A binder for this site on the ACB domain-containing protein from Agaricomycotina faced two kinds of chemistry. Aromatic rings on a loop and the adjoining helix offered a greasy surface to cover, while a nearby threonine, glutamine and aspartate presented polar groups, which are costly to remove from water without new partners.

The target sequence was: MSAFDKAVAIVKALPADGPTKPTQDQQLEFYGLFKQANEGDCTGPAPGAFNFTAKYKYNAWKKLEGMSKDDAKAKYVALLKSMLEKADDADSKKALEELSA

The starting binder, a nanobody, was: QVQLVESGGGLVQPGGSLRLSCVASGFPISDPSVDPMGWFRQAPGKEREGLSLIYIRDGGKTSYSDSVKGRFTISRDNAKNTVYLQMNSLKPEDTAVYYCVAPLRLRGRFYIYWGQGTQVTVSS

Modelled complex:
């Protein structure tokens, strides 16, 4: 199981009310990196100007244009590590160990 | 605390005009991280529809949906922290609750703030 696959599973399992809950900006950053890692560059049309959530998601992915899939995977893992290190609770330390194994 | 308060709605005859105001508090509307402010409406039994946006960035660009282009004008007054919607040539199909909207980034998070809405009724 790759470090990226482990990171995705950890992010999905994060408690909704825990100390490591990602901010909305971090959720967008994870989304963009996930899409870049799995699909490469964003090539679809921009969503309509009035669809703010779709526009934020599109922009979070689109801004990564040119980043390799491997680099996107590495940045996804690094973002999660940064969050877990900041939280410094028992569950976050366990997740960090799992990610590094 | 972020709040948007709309006013200026009411009953108007077809062909008439209204000016809606949206007073913002808790943030300056001139902040470049506001991106963009605007107006939506919801008619009875219909989904909320985007009408107009105004940007601080991109030279203060405005945009309009096809349904209101040419009839409605969005503007802002930074000193009063207020966004306006001038509605001209009103039609019965413009009857709806009108909402002000502001997508904001605060403390590393983004939110989409909505006002409570103001009723506009265009009645022949």
């Amino acid at each position: 199981m790759s470090a990226f696959d482990k990171a995705v599973a950890i992010v999905k399992a994060l408690p909704a009310d825990g100390p490591t809950k990602p901010t909305q900006d971090q959720q967008l950053e994870f989304y963009g990196l996930f899409k870049q890692a799995n699909e490469g560059d964003c090539t679809g049309p921009a969503p309509g100007a009035f669809n703010f959530t779709a526009k934020y998601k599109y922009n979070a992915w689109k801004k990564l244009e040119g980043m390799s899939k491997d680099d996107a995977k590495a940045k996804y893992v690094a973002l999660l590590k940064s969050m877990l290190e900041k939280a410094d609770d028992a569950d976050s330390k366990k997740a960090l160990e799992e990610l590094s194994a | 605390q972020v709040q948007l308060v709309e006013s200026g709605g009411g009953l108007v005859q077809p062909g008439g005009s209204l000016r809606l105001s949206c007073v913002a508090s808790g943030f300056p509307i001139s902040d470049p991280s506001v991106d963009p402010m605007g107006w939506f409406r919801q008619a009875p039994g219909k989904e909320r529809e985007g009408l107009s946006l105004i940007y601080i960035r991109d030279g203060g660009k405005t945009s309009y949906s096809d349904s209101v282009k040419g009839r409605f004008t969005i503007s802002r007054d930074n000193a009063k922290n207020t966004v306006y919607l001038q509605m001209n040539s009103l039609k019965p199909e413009d009857t709806a609750v009108y909402y002000c909207v502001a997508p904001l980034r605060l403390r590393g998070r983004f939110y989409i703030y909505w006002g409570q809405g103001t009723q506009v009724t265009v009645s022949s």

Every structure described here, and every gain, loss or tie in binding, was a computational estimate rather than a measurement. Residues are numbered sequentially along each chain, without an antibody numbering scheme.

At the start, the binder's framework residue F40 and CDR2 residue L53 lay against target F50 and F52, with L53 also reaching A49. In the binder's CDR3 loop, V101, P103 and I112 gathered around target F52, and P103 also met Y56. Binder R105 formed a salt bridge with target D25, and R109 rested on target T23. Binder F110 touched target Q24, L28 and Y56 and hydrogen-bonded to Q24 through its backbone. Each design was made from, and compared with, the best one so far, called the current lead.

## Design 1: V101M, Y111Q and I112Y

Due to V101M, Y111Q and I112Y, all in CDR3, the predicted interaction was undermined. Binder V101 and I112 had rested against target F52, while Y111 only grazed target Q24. The variant could not be placed reliably, so its contacts were unknown. Two larger side chains may have crowded F52, but no single swap could be blamed. The starting design remained the current lead.

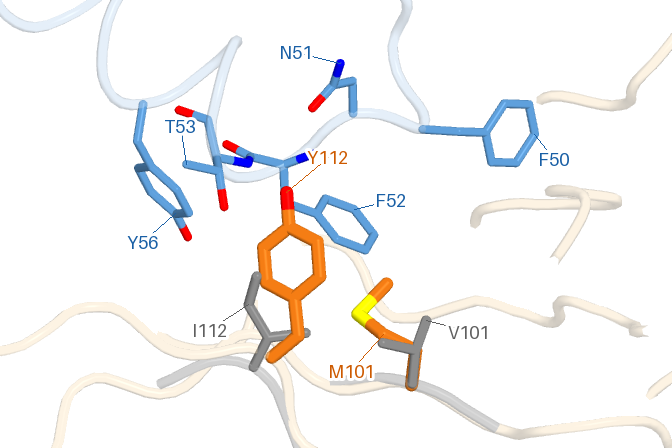
I112Y and V101M are laid onto the earlier pose near target F50, F52 and Y56, with old side chains gray, new ones orange and target residues blue. The close-ups each come from a single predicted structure, whose polar contacts are dashed; the text goes by what most predictions agree on, which may be fewer bonds.

## Design 2: I112F

As for I112F, the binder ended up with weaker predicted binding. Isoleucine had touched target F52, and with phenylalanine no dependable pose emerged. Pairing one ring with another can be favorable, but a rigid ring needs room that this position may have lacked. The swap was dropped.

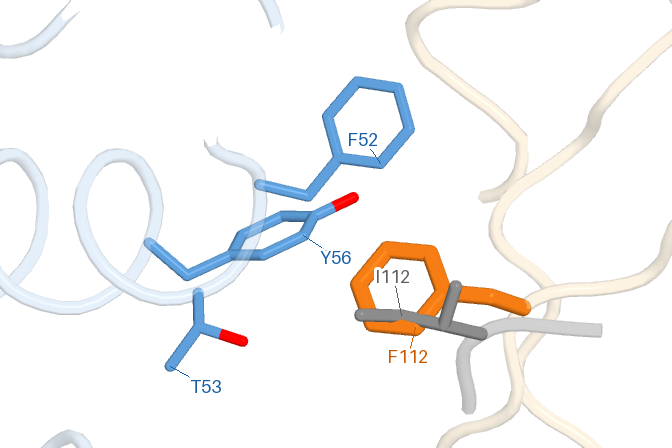
I112F is shown with target F52, T53 and Y56.

## Design 3: R109N

The short version for R109N in CDR3: likely better binding. Arginine had simply leaned on target T23, whereas asparagine touched both T23 and Q24 and hydrogen-bonded to the Q24 backbone. The binder's neighboring G108 gained backbone-to-backbone hydrogen bonds with target Q24 and D25, although binder P103 lost contact with target Y56.

The short amide probably let the loop settle close enough for the main chains to pair. This design became the current lead.

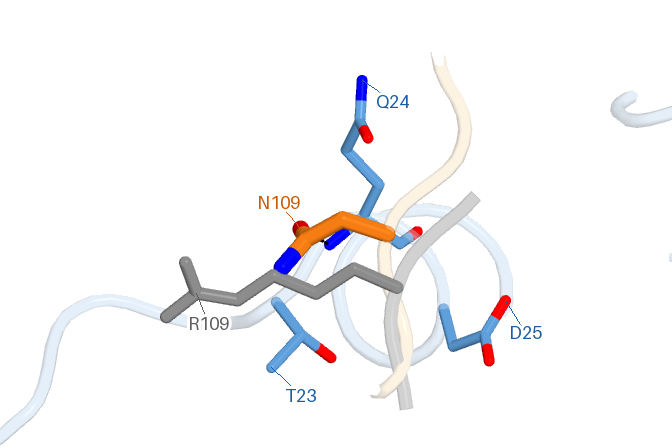
R109N is shown with target T23, Q24 and D25.

## Design 4: P36Y

Due to P36Y in CDR1, the modelled interaction was weakened. Proline lay against target F52, and tyrosine did the same without finding another partner. The contacts did not explain the decline, and proline stayed.

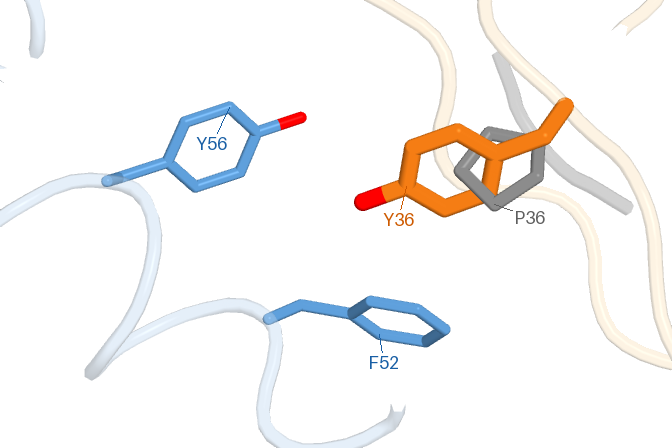
P36Y appears beside target F52 and Y56.

## Design 5: P36F

As for P36F, the binder was predicted to bind about as well as before. Phenylalanine kept the contact with target F52. Elsewhere, binder D35 and Y55 gained hydrogen bonds to target Y56 and K55, respectively, and binder S65 met target F50, while binder I112 left F52. These added contacts did not amount to a clear gain, and the current lead stood.

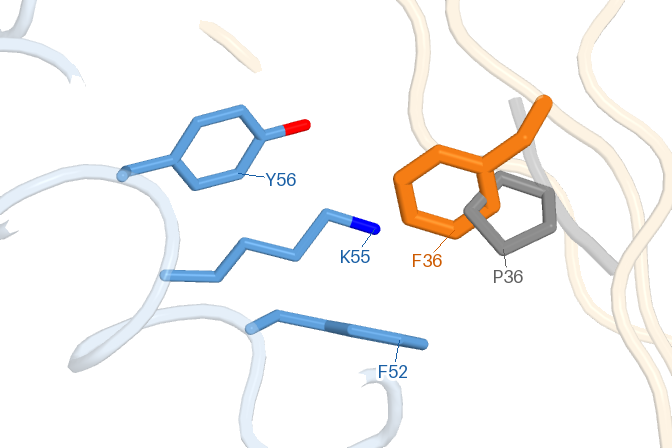
P36F appears beside target F52, K55 and Y56.

## Design 6: N109T

The short version for N109T: likely worse binding. Threonine still touched target Q24 but gave up T23 and the hydrogen bond to the Q24 backbone. Binder G108 also lost its backbone bond to Q24. Being small and polar was evidently not enough, and the reach and geometry of the amide seemed to matter. Asparagine was retained.

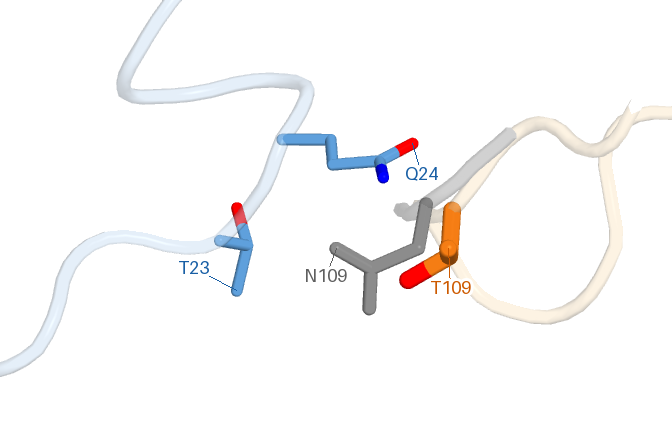
N109T is drawn with target T23 and Q24.

## Design 7: L53M, V101L, N109Y and F110L

Due to L53M, V101L, N109Y and F110L, the predicted interaction was severely undermined. Binder L53 and V101 had covered the patch around target F52, while N109 and F110 had held target Q24. No trustworthy pose remained to inspect. Disturbing both regions at once, including the asparagine's hydrogen bond, was a plausible cause, but the swaps could not be judged separately. None was kept.

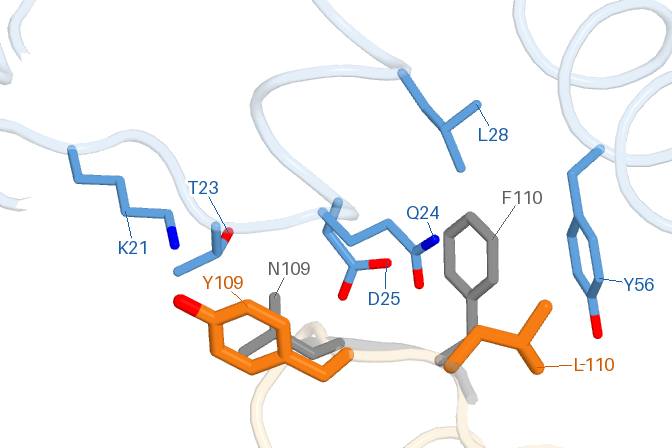
F110L and N109Y are drawn with target T23, Q24, D25, L28 and Y56.

## Design 8: P103V

As for P103V in CDR3, the binder ended up with better predicted binding. In the current lead, proline touched only target F52, whereas valine reached both F52 and Y56. Binder Y55 also gained a hydrogen bond to target K55, and framework S65 settled against target F50.

Valine's branched hydrocarbon probably fitted the two rings better, and removing proline's backbone constraint may have helped. The swap joined R109N in the current lead.

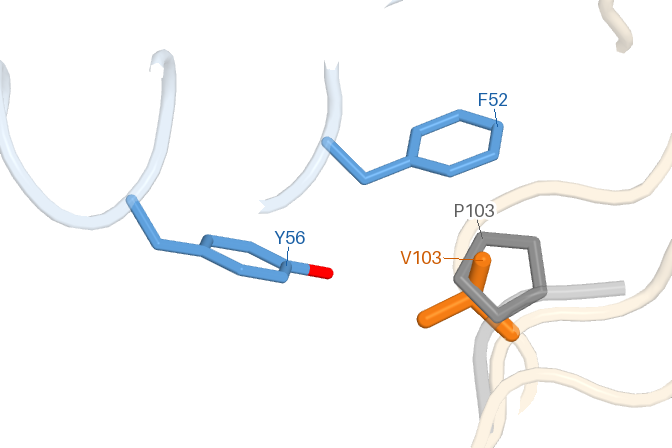
P103V is shown with target F52 and Y56.

## Design 9: P36Y alongside V103

The short version for P36Y this time: likely no change in binding. Tyrosine extended proline's contact with target F52 to include K55. Binder D35 gained a hydrogen bond to target Y56, but binder Y55 lost its bond to target K55, perhaps an even trade. The swap was not adopted. It had fared worse before V103 was present, which suggested that its effect depended on its surroundings.

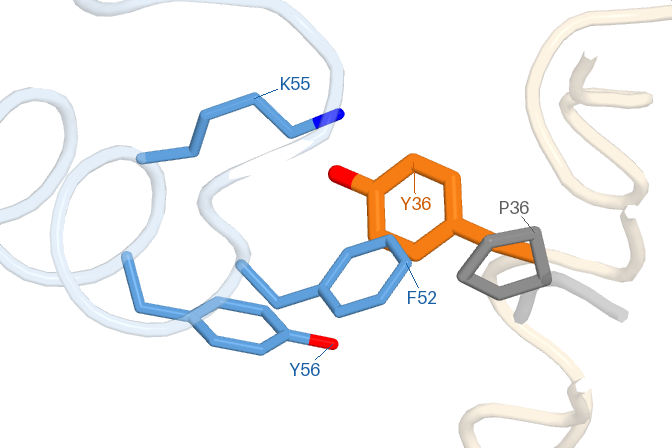
P36Y is shown with target F52, K55 and Y56.

## Design 10: D31S

With D31S in CDR1, the computed interaction was undisturbed. Neither aspartate nor serine made lasting contact with the target, so removing this negative charge apparently mattered little. The current lead was unchanged.

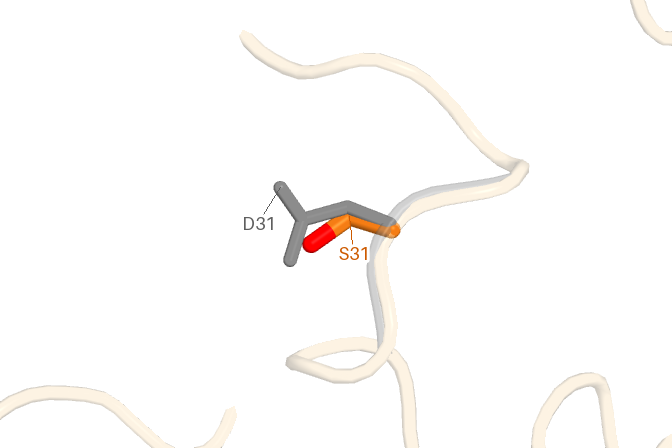
D31S is shown with no target residue close enough to draw.

## Design 11: D58E

As for D58E in CDR2, the binder was expected to bind much as before. Glutamate kept the charge and added a methylene group, but neither side chain consistently reached the target. The swap was set aside.

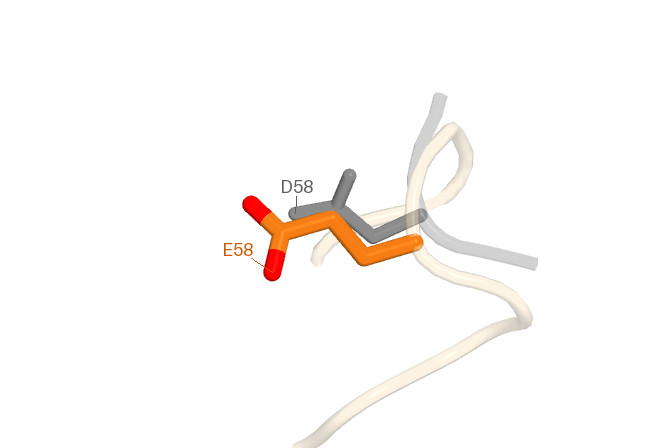
D58E appears without any nearby target residue.

## Design 12: D31S, P36Y and F110I

The short version for D31S, P36Y and F110I together: likely better binding. Where proline had touched only target F52, binder Y36 now spanned F52, K55 and Y56, and binder D35 gained a hydrogen bond to Y56. Binder I110 kept the backbone bond to target Q24 and the contact with Y56, though it lost phenylalanine's packing against Q24. Position 31 still had no lasting partner.

A smaller residue at 110 may have let the binder sit so that Y36 fitted better. D31S and P36Y had each been neutral on this lead, but F110I was never tried alone, so the credit belonged to the combination. All three entered the current lead.

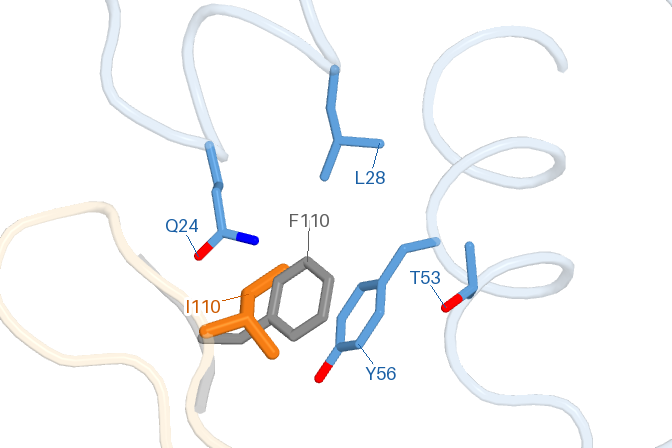
F110I is drawn with target Q24, L28, T53 and Y56.

## Design 13: Y36L, D58E, I110L and I112V

Due to Y36L, D58E, I110L and I112V, the modelled interaction was undermined. Binder L36 kept target F52 but missed K55 and Y56, and binder Y55 lost its hydrogen bond to K55. Binder L110 reproduced isoleucine's contacts, V112 lost a marginal touch on target F52, and E58 remained unengaged. Reduced coverage at position 36 was a reasonable suspect, though not an isolated one. The design was discarded.

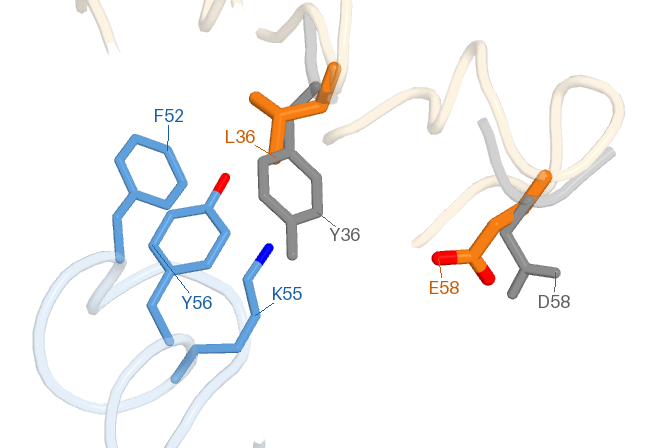
Y36L and D58E are drawn with target F52, K55 and Y56.

## Design 14: L106I

As for L106I, the binder ended up with about the same predicted binding. Although it sat in CDR3, position 106 made no persistent target contact with either side chain, so moving the branch point probably had little to affect. Leucine stayed.

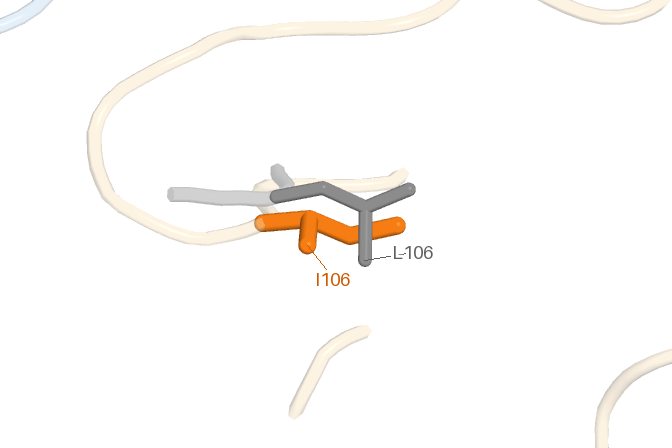
L106I is shown with no target residue in drawing range.

## Design 15: Y36A, D58E and I110F

The short version for Y36A, D58E and I110F: likely worse binding. Alanine lost all of tyrosine's contacts with target F52, K55 and Y56, and binder E58 again found no partner. The restored binder F110 added packing against target Q24, and binder I112 returned to target F52. Those gains apparently could not offset the missing tyrosine ring, and the current lead held.

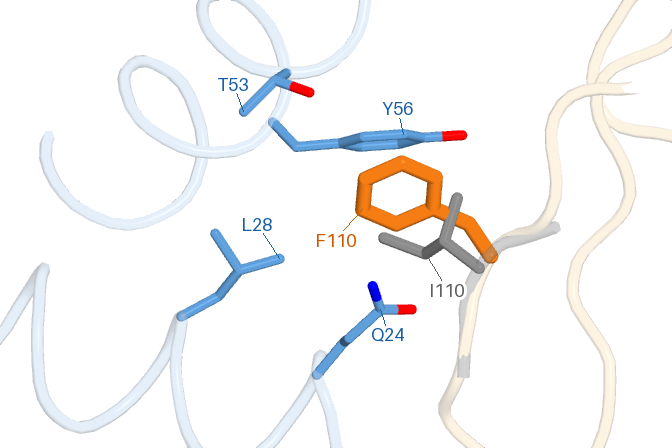
I110F appears with target Q24, L28, T53 and Y56.

## Design 16: P28S, Y55D, D58E and I112T

Due to P28S, Y55D, D58E and I112T, spread over all three CDRs, the predicted interaction was reinforced. None of the new residues held a lasting target contact. Binder positions 28 and 58 had had none before, 55 lost its hydrogen bond to target K55, and 112 lost its faint touch on target F52. Binder L53 also slipped off target A49.

The contacts therefore did not explain the gain. Longer-range attraction between binder D55 and target K55 was one untested possibility. All four swaps passed into the current lead.

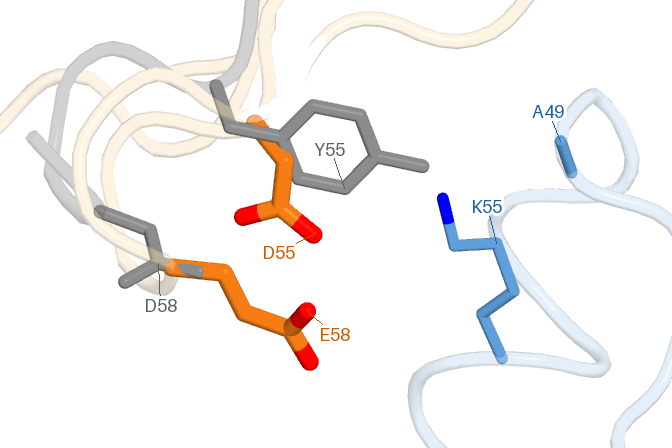
Y55D and D58E appear with target A49 and K55.

## Design 17: Y36E

As for Y36E, the binder ended up with weaker predicted binding. Glutamate kept target F52 and formed a salt bridge with K55, but lost tyrosine's packing against K55 and Y56. Binder D35 also stopped resting on target Y56, while binder L53 regained target A49. A charge pair must compete with water, and this one probably could not replace a broad ring. Tyrosine was kept.

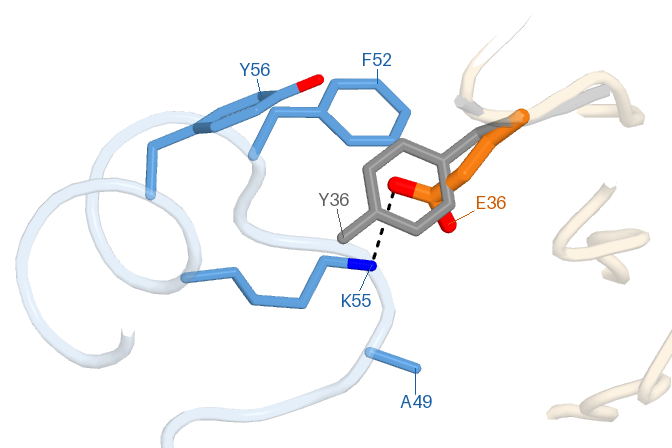
Y36E is shown with target A49, F52, K55 and Y56.

## Design 18: L53H

The short version for L53H in CDR2: likely worse binding. Histidine preserved leucine's contacts with target F50 and F52 and added a hydrogen bond to the backbone of target A49. However, binder Y36 lost target Y56, and binder V101 lost target F52. The polar ring seemed to gain its bond at the expense of the surrounding hydrophobic fit, and the swap was rejected.

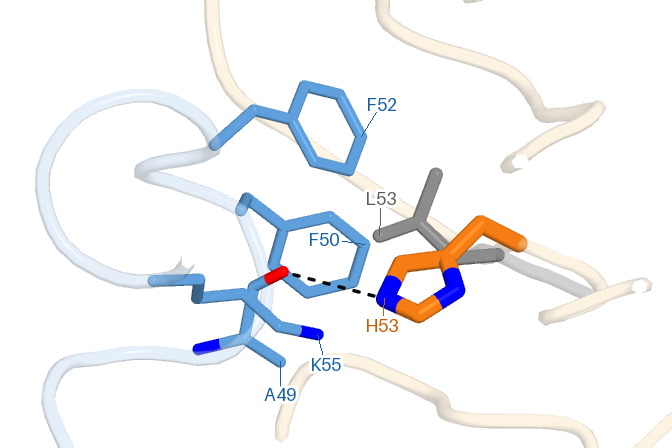
L53H is shown with target A49, F50, F52 and K55.

## What the predictions favored

Design 16 was the best overall, with a confidently modelled interface and far better predicted binding than the start. It carried P28S, D31S, P36Y, Y55D, D58E, P103V, R109N, F110I and I112T.

Its sequence was: QVQLVESGGGLVQPGGSLRLSCVASGFSISSPSVDYMGWFRQAPGKEREGLSLIDIREGGKTSYSDSVKGRFTISRDNAKNTVYLQMNSLKPEDTAVYYCVAVLRLRGNIYTYWGQGTQVTVSS

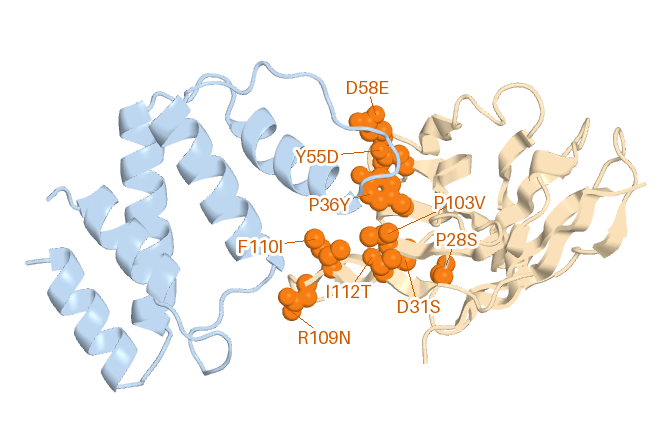
The final complex shows the target in pale blue and the binder in pale orange, with side chains that differ from the start as orange spheres.

The predictions favored a largely hydrophobic cover for target F50, F52 and Y56, built from aromatic F40 and aliphatic L53, V101, V103 and I110 on the binder, with S65 also touching F50. In that setting, binder position 36 did best as a tyrosine spanning target F52, K55 and Y56, while binder D35 hydrogen-bonded to Y56. At target T23 to D25, they favored close polar pairing through the binder's N109 amide, the backbones of G108 and I110, and a salt bridge from positively charged R105.

They argued against aromatic bulk at binder position 112, histidine at 53, replacing N109, and exchanging an established Y36 for a smaller or charged residue. Single swaps away from the interface changed little, and a new hydrogen bond or salt bridge did not improve predicted binding when it cost packing against the target's rings.